# Mutational analysis of a minibinder against an allene oxide cyclase barrel-like protein

The surface covered by the binder consisted of β-strand segments and neighbouring loops, one of them rich in proline, on an allene oxide cyclase barrel-like domain-containing protein. The binder was a helical miniprotein of 66 residues.

Target sequence: MRPIRAASLGTATALAALLACAPAVSAAADTEPAPAKDHARVIVLTGRLAEQSRFPVNPGGAPAQGDRTVFRSILFDKDGQEVGETGGTCTTTRVTNGGAEECVVTYVLPGGQLAVQGMVFGHLVPGPPPSFDNAITGGTGKFDRARGSVHADTIGTGVRRFTIDLER

Starting binder sequence: MFDEVLAEVKSKFTDEELKEELVALLKSKGVKGAEKHDVGDIIYTLFNSFSFDELIKKLKEIAKKK

In silico complex, binder last:
Amino acid sequence: MRPIRAASLGTATALAALLACAPAVSAAADTEPAPAKDHARVIVLTGRLAEQSRFPVNPGGAPAQGDRTVFRSILFDKDGQEVGETGGTCTTTRVTNGGAEECVVTYVLPGGQLAVQGMVFGHLVPGPPPSFDNAITGGTGKFDRARGSVHADTIGTGVRRFTIDLER
Amino acid sequence: MFDEVLAEVKSKFTDEELKEELVALLKSKGVKGAEKHDVGDIIYTLFNSFSFDELIKKLKEIAKKK
């Protein structure tokens, strides 16, 4: 697949396990030992960037506030099975201090969706994109009323590890 | 496929030649100073600077130079 994002210039490398119609999608087991009250609270996925379109304010020019990226990544579980997709948009809010962009991202998983939003910093710094945390603001289906966070680590060009931490 | 095109370019160019080509691409997008970084960091920066289809097209053009 593609290497992880090498540049911070307006790319939200979205993105966070292949199209293999595998319905078993949660990294979390159903069984809970005491006192771990957790059941499917943490989901770890690998995202591989599949599509990315950039909409610069100044085509051919320098990065600017308002630069927009639209992206889609395929999501894989720990066994390498494709389990869903994630995609969304990021809009550059500033180009100073390595850049900042605000992202709205949806995770499409078996059983429902997660709505995720937040800031990503350093998207204009050359090299691997920095890690970030964004908020889970809602969900559908199995994820109805979801809250929590998604942590993203760049692990290759166009490749991120997403750690989804669901709160109750 | 991006991975195939990138592999082809890497097979045809030395790191120094490839860096020159990729820095020129970044300059066309208004990105300066990329020559101070290694090829790996420059490739990450290209992903931030180009649409996926545009980047694949540019890499194919570079591959055809050799």

Initially, the binder's third helix and flanking residues lay against the target's strand from L49 to R54, its loop from H123 to P129, and the region around T157. Each mutant was made from, and compared with, the best design so far. All structures and binding outcomes described here were predicted by computer, and none was measured.

## 1. Position 2

Mutation of F to L at position 2 was predicted to be strongly beneficial. Neither residue, in the first helix, kept a stable contact with the target. The binder shifted its pose and its F47 lost packing against target L49, but these changes did not explain the gain. L2 was carried forward.

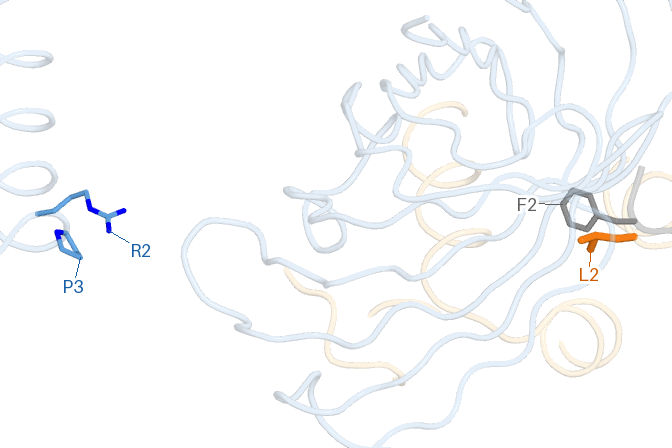
F to L at position 2, with the old side chain in gray, the new one in orange and target R2 and P3 in blue. These views use one predicted model apiece and draw its polar contacts as dashes; a bond that most other predictions lack is treated as absent in the text.

## 2. Position 52

The mutant with F to M at position 52 underperformed in silico and was set aside. In the fourth helix, methionine preserved the main-chain hydrogen bond with target Q52 and the packing against target L49 and A50. It lost the ring's packing against Q52, suggesting that the narrower side chain covered the strand less fully.

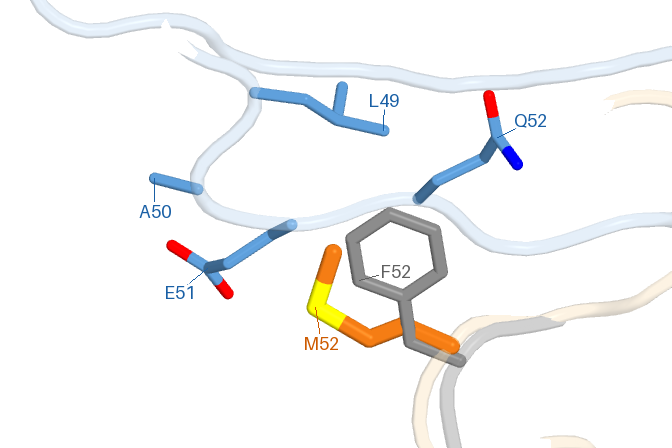
F to M at position 52, beside target L49, A50, E51 and Q52.

## 3. Positions 28 and 51

Combining S to T at position 28 with S to Q at position 51 was predicted to be strongly deleterious. T28 lost a marginal contact with target G60, while Q51 kept the hydrogen bond to the backbone of target R54 and added packing there. However, the pose shifted: despite new contacts elsewhere, binder F50 and F52 lost their backbone hydrogen bonds to target Q52, and binder T45 its bond to target G127. These losses may have outweighed the gains, and neither mutation was kept.

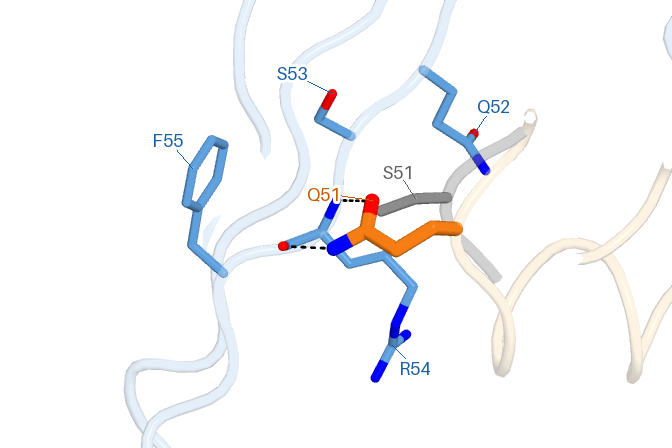
S to Q at position 51, with target Q52, S53, R54 and F55.

## 4. Position 41

With D to S at position 41, the design was predicted to bind much worse. In the third helix, aspartate had rested against target G127, whereas serine formed a main-chain hydrogen bond with it. That bond apparently could not make up for the lost packing or charge, and D41 was retained.

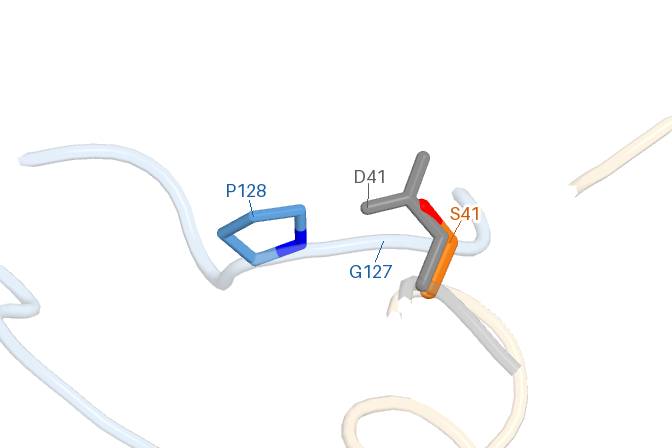
D to S at position 41, next to target G127 and P128.

## 5. Positions 28 and 37

Together, S to T at position 28 and H to Q at position 37 underperformed in silico and were discarded. Residue 28, in the second helix, still grazed target G60, and loop residue 37 still lay against target P126. The contacts offered no explanation, and neither mutation was tested alone.

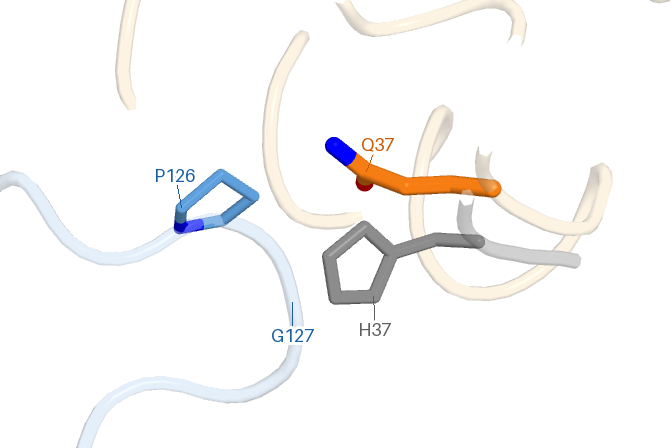
H to Q at position 37, near target P126 and G127.

## 6. Positions 49 and 52

The mutant carrying S to F at position 49 and F to M at position 52 outperformed the best design so far in silico. In the third helix, a backbone hydrogen bond from S49 to target R54 gave way to packing of F49 against target L124, while M52 again lost packing against target Q52. The pose shifted, bringing binder V31 and A34 onto target P126 and drawing binder Y44 away from target G127, P128 and T154.

Because M52 alone had been unfavourable in the same background, the gain probably came from F49, whose ring could cover the nonpolar leucine. Both mutations were carried forward.

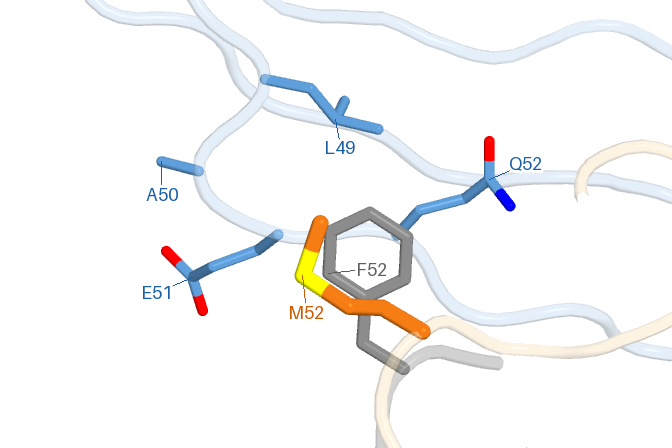
F to M at position 52, shown with target residues L49 to Q52.

## 7. Positions 40 and 44

Introducing G to D at position 40 with Y to N at position 44 was predicted to be beneficial. Both lay in the third helix. Where glycine had made no lasting contact, D40 formed a hydrogen bond to target T157. N44 gave up the tyrosine's packing against target P130, kept that against P129, and bonded to the backbone of target G156 and G158. Binder H37 and T45 also gained hydrogen bonds to the proline-rich loop.

Short polar side chains plausibly suited the accessible backbone and hydroxyl group around target T157, although their contributions could not be separated. Both joined the best design so far.

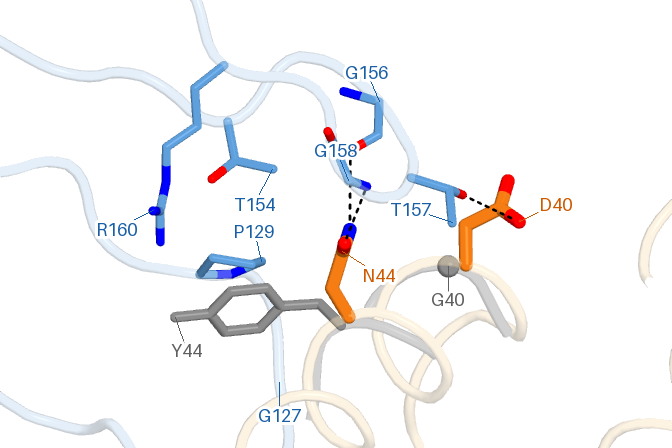
G to D at position 40 and Y to N at position 44, with target P129, G156, T157 and G158.

## 8. Position 49

Changing F to I at position 49 was predicted to be highly deleterious. Phenylalanine had packed against target P63 and L124, but isoleucine only brushed R54, H123 and L124. The hydrogen bonds from binder D40 and N44 to target G156–G158 also disappeared. Hydrophobicity alone seemed insufficient, perhaps because the branched side chain lacked the ring's reach, and F49 stayed.

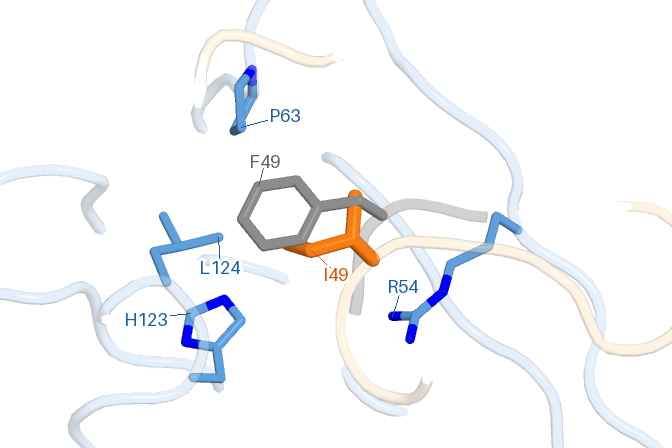
F to I at position 49, among target R54, P63, H123 and L124.

## 9. Positions 32 and 49

A mutant with K to E at position 32 and F to D at position 49 was predicted to bind far worse and was dropped. It could not be placed reliably on the target, so its contacts were unknown. Loop residue K32 had only skimmed target P126, making the loss of F49 packing the likelier, though unproven, cause.

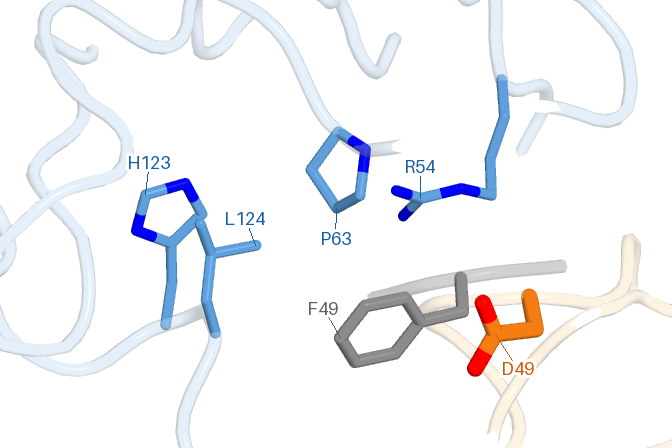
F to D at position 49, with target R54, P63, H123 and L124.

## 10. Positions 34 and 45

Pairing A to M at position 34 with T to N at position 45 underperformed severely in silico. Both original residues had lain against target P126, and T45 had also bonded to the backbone of target G127. No dependable pose emerged for the mutant. The close fit around the proline may not have tolerated a change in size or shape, but either mutation could have been responsible, and neither was kept.

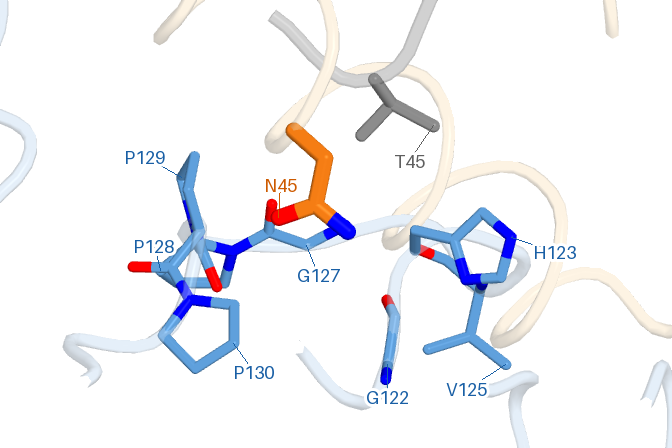
T to N at position 45, overlaid on the earlier design's pose, near target H123, V125, G127 and P128.

## 11. Position 49

The single mutation F to T at position 49 was predicted to weaken binding greatly and was rejected. The binder's placement became uncertain. Threonine, small and partly polar, presumably could not span target P63 and L124 as the aromatic ring had.

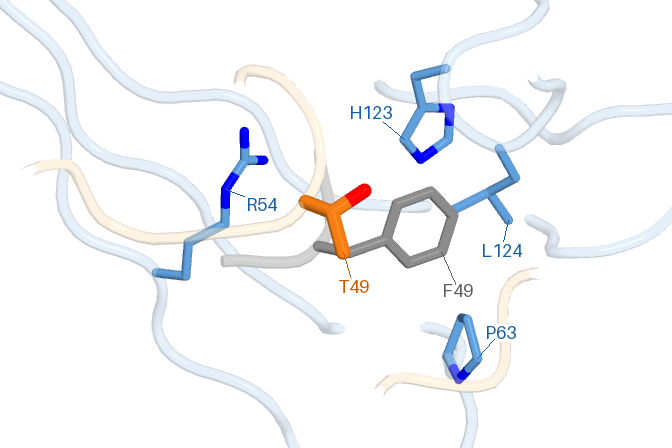
F to T at position 49, beside target R54, P63, H123 and L124.

## 12. Positions 47 and 52

Mutating F to V at position 47 and M to N at position 52 was predicted to be strongly deleterious. V47 kept its backbone hydrogen bond to target Q52 but no longer packed against target L49. N52 made only glancing contact with the strand, losing the methionine's packing and its backbone bonds to target Q52. Hydrogen bonds from binder D40 and N44 were disrupted as well. Nonpolar bulk along the strand therefore appeared useful, and the pair was not adopted.

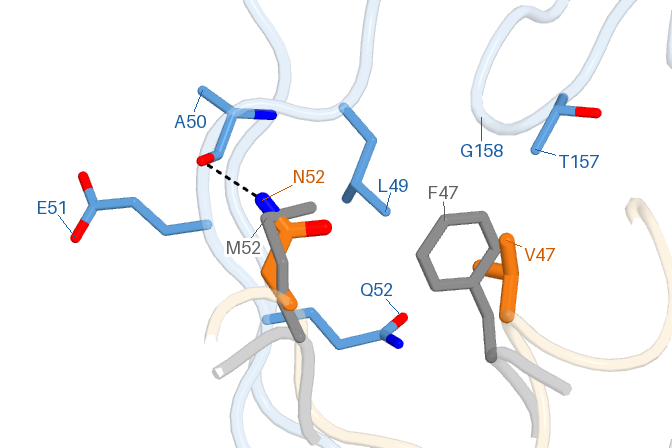
F to V at position 47 and M to N at position 52, with target L49 to Q52, T157 and G158.

## 13. Position 49

The mutant with F to R at position 49 underperformed by a wide margin in silico and was set aside. It yielded no trustworthy pose. Arginine had ample length, but its flexible, charged side chain was probably a poor substitute for a ring against nonpolar target P63 and L124.

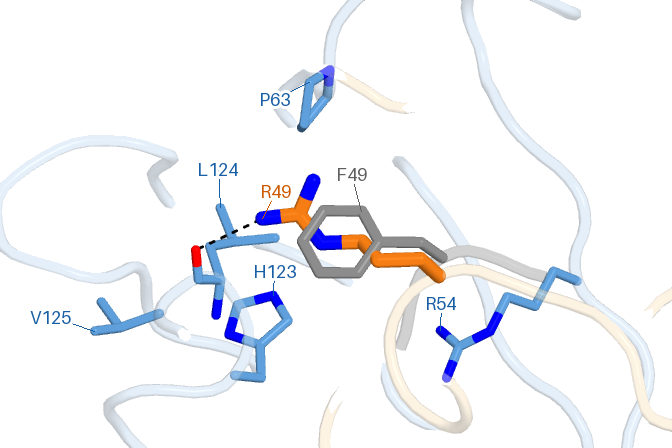
F to R at position 49, near target R54, P63, H123, L124 and V125.

## 14. Positions 49 and 50

With F to D at position 49 and F to V at position 50, predicted binding was much worse, and neither mutation was retained. No reliable arrangement of the complex was found. Loop residue F50 had contacted target Q52 through its backbone, so the effect of valine was unclear, whereas replacing the F49 ring with a charge could plausibly have accounted for the decline.

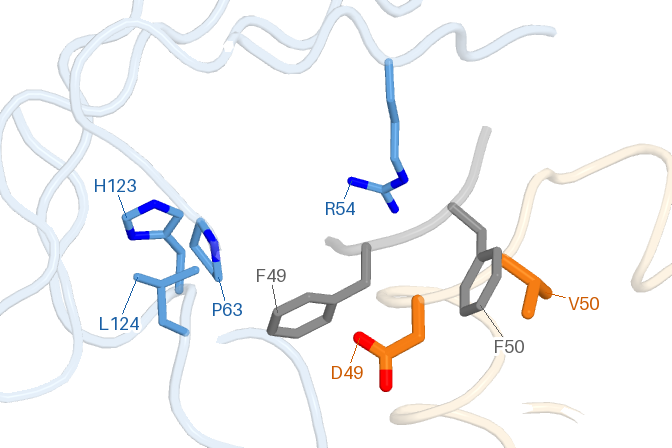
F to D at position 49 and F to V at position 50, with target R54, P63, H123 and L124.

## 15. Positions 47 and 49

The combination of F to W at position 47 and F to E at position 49 was predicted to be highly deleterious and was discarded. The original rings had covered target L49 and target P63 and L124, respectively, but the mutant's contacts could not be assigned with confidence. The result resembled those of other charged residues at position 49, without isolating either mutation.

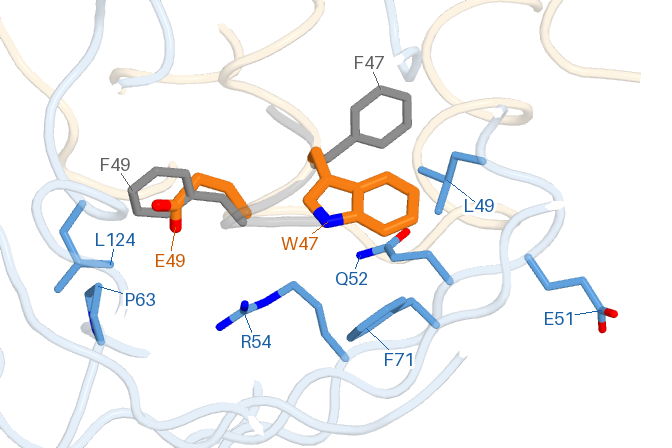
F to W at position 47 and F to E at position 49, overlaid on the earlier design's pose, with target L49, Q52, P63 and L124.

## 16. Position 47

On its own, F to W at position 47 was predicted to bind worse, so F47 remained. Tryptophan preserved the packing against target L49 and the backbone bond to target Q52, but binder D40 lost its hydrogen bond to target T157. The larger ring may have disturbed the seating of the third helix. The steeper decline of the preceding mutant suggested an additional cost from E49.

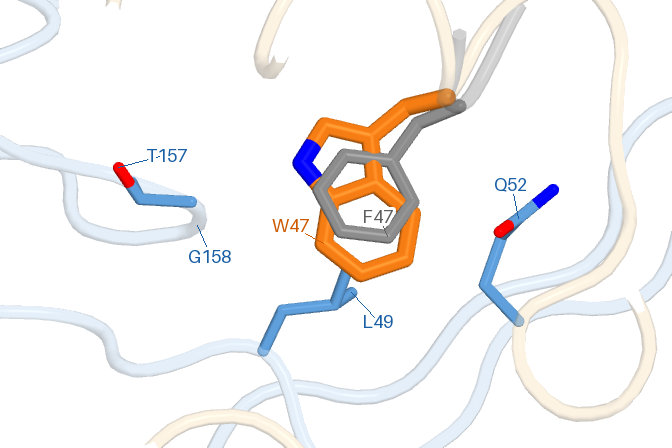
F to W at position 47, beside target L49, Q52, T157 and G158.

## 17. Positions 6 and 50

The mutant bearing L to F at position 6 and F to D at position 50 greatly underperformed in silico and was not kept. F6, in the first helix, still lay against target T157, and D50 maintained the backbone bond to target Q52. However, binder D40 and I43 lost contact with target T157 as binder F47 gained it, and binder S51 no longer packed against target S53. Either mutation might have acted indirectly by altering the binder's internal packing.

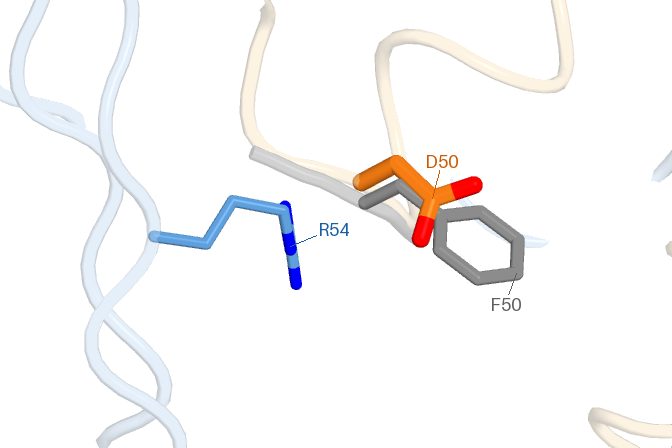
F to D at position 50, with target R54.

## The best design and the preferences of the target

The best design overall was mutant 7, which had a confidently modelled interface and was predicted to bind far better than the start. It carried F to L at position 2, G to D at position 40, Y to N at position 44, S to F at position 49 and F to M at position 52.

Final binder sequence: MLDEVLAEVKSKFTDEELKEELVALLKSKGVKGAEKHDVDDIINTLFNFFSMDELIKKLKEIAKKK

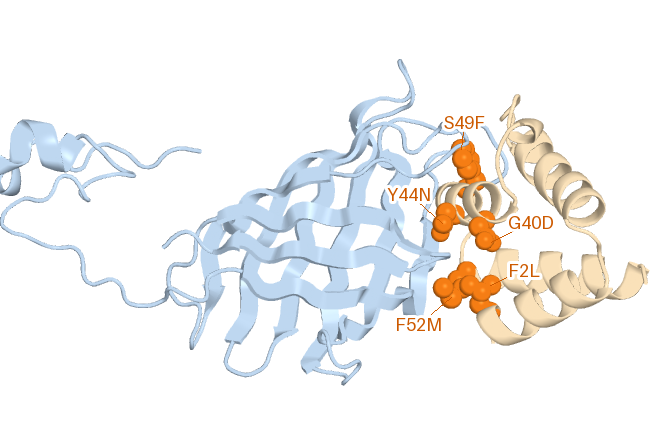
The final complex, with the target in pale blue, the binder in pale orange and side chains differing from the start as orange spheres.

The predictions favoured substantial nonpolar side chains in two places. At binder position 49, phenylalanine covered target P63 and L124, and every mutant replacing it with a branched, polar or charged residue fared much worse. Along target L49–Q52, binder positions 47 and 52 combined packing with backbone hydrogen bonds. Phenylalanine was preferred to tryptophan at 47. Methionine served at 52, although phenylalanine was better in the only direct comparison.

Against the target's loops, the predictions favoured compact polar residues: binder D40 and N44, as a pair, facing G156–G158, and binder D41 and T45 beside G127, with binder A34 and H37 resting on P126. Leucine was preferred at binder position 2 for reasons the contacts did not reveal. The changes to avoid were removing the ring at 49, shrinking 47 and 52 together, shortening D41 to serine and, on the weaker evidence of paired mutations, altering the F50–S51 loop that hydrogen-bonded to the target's strand.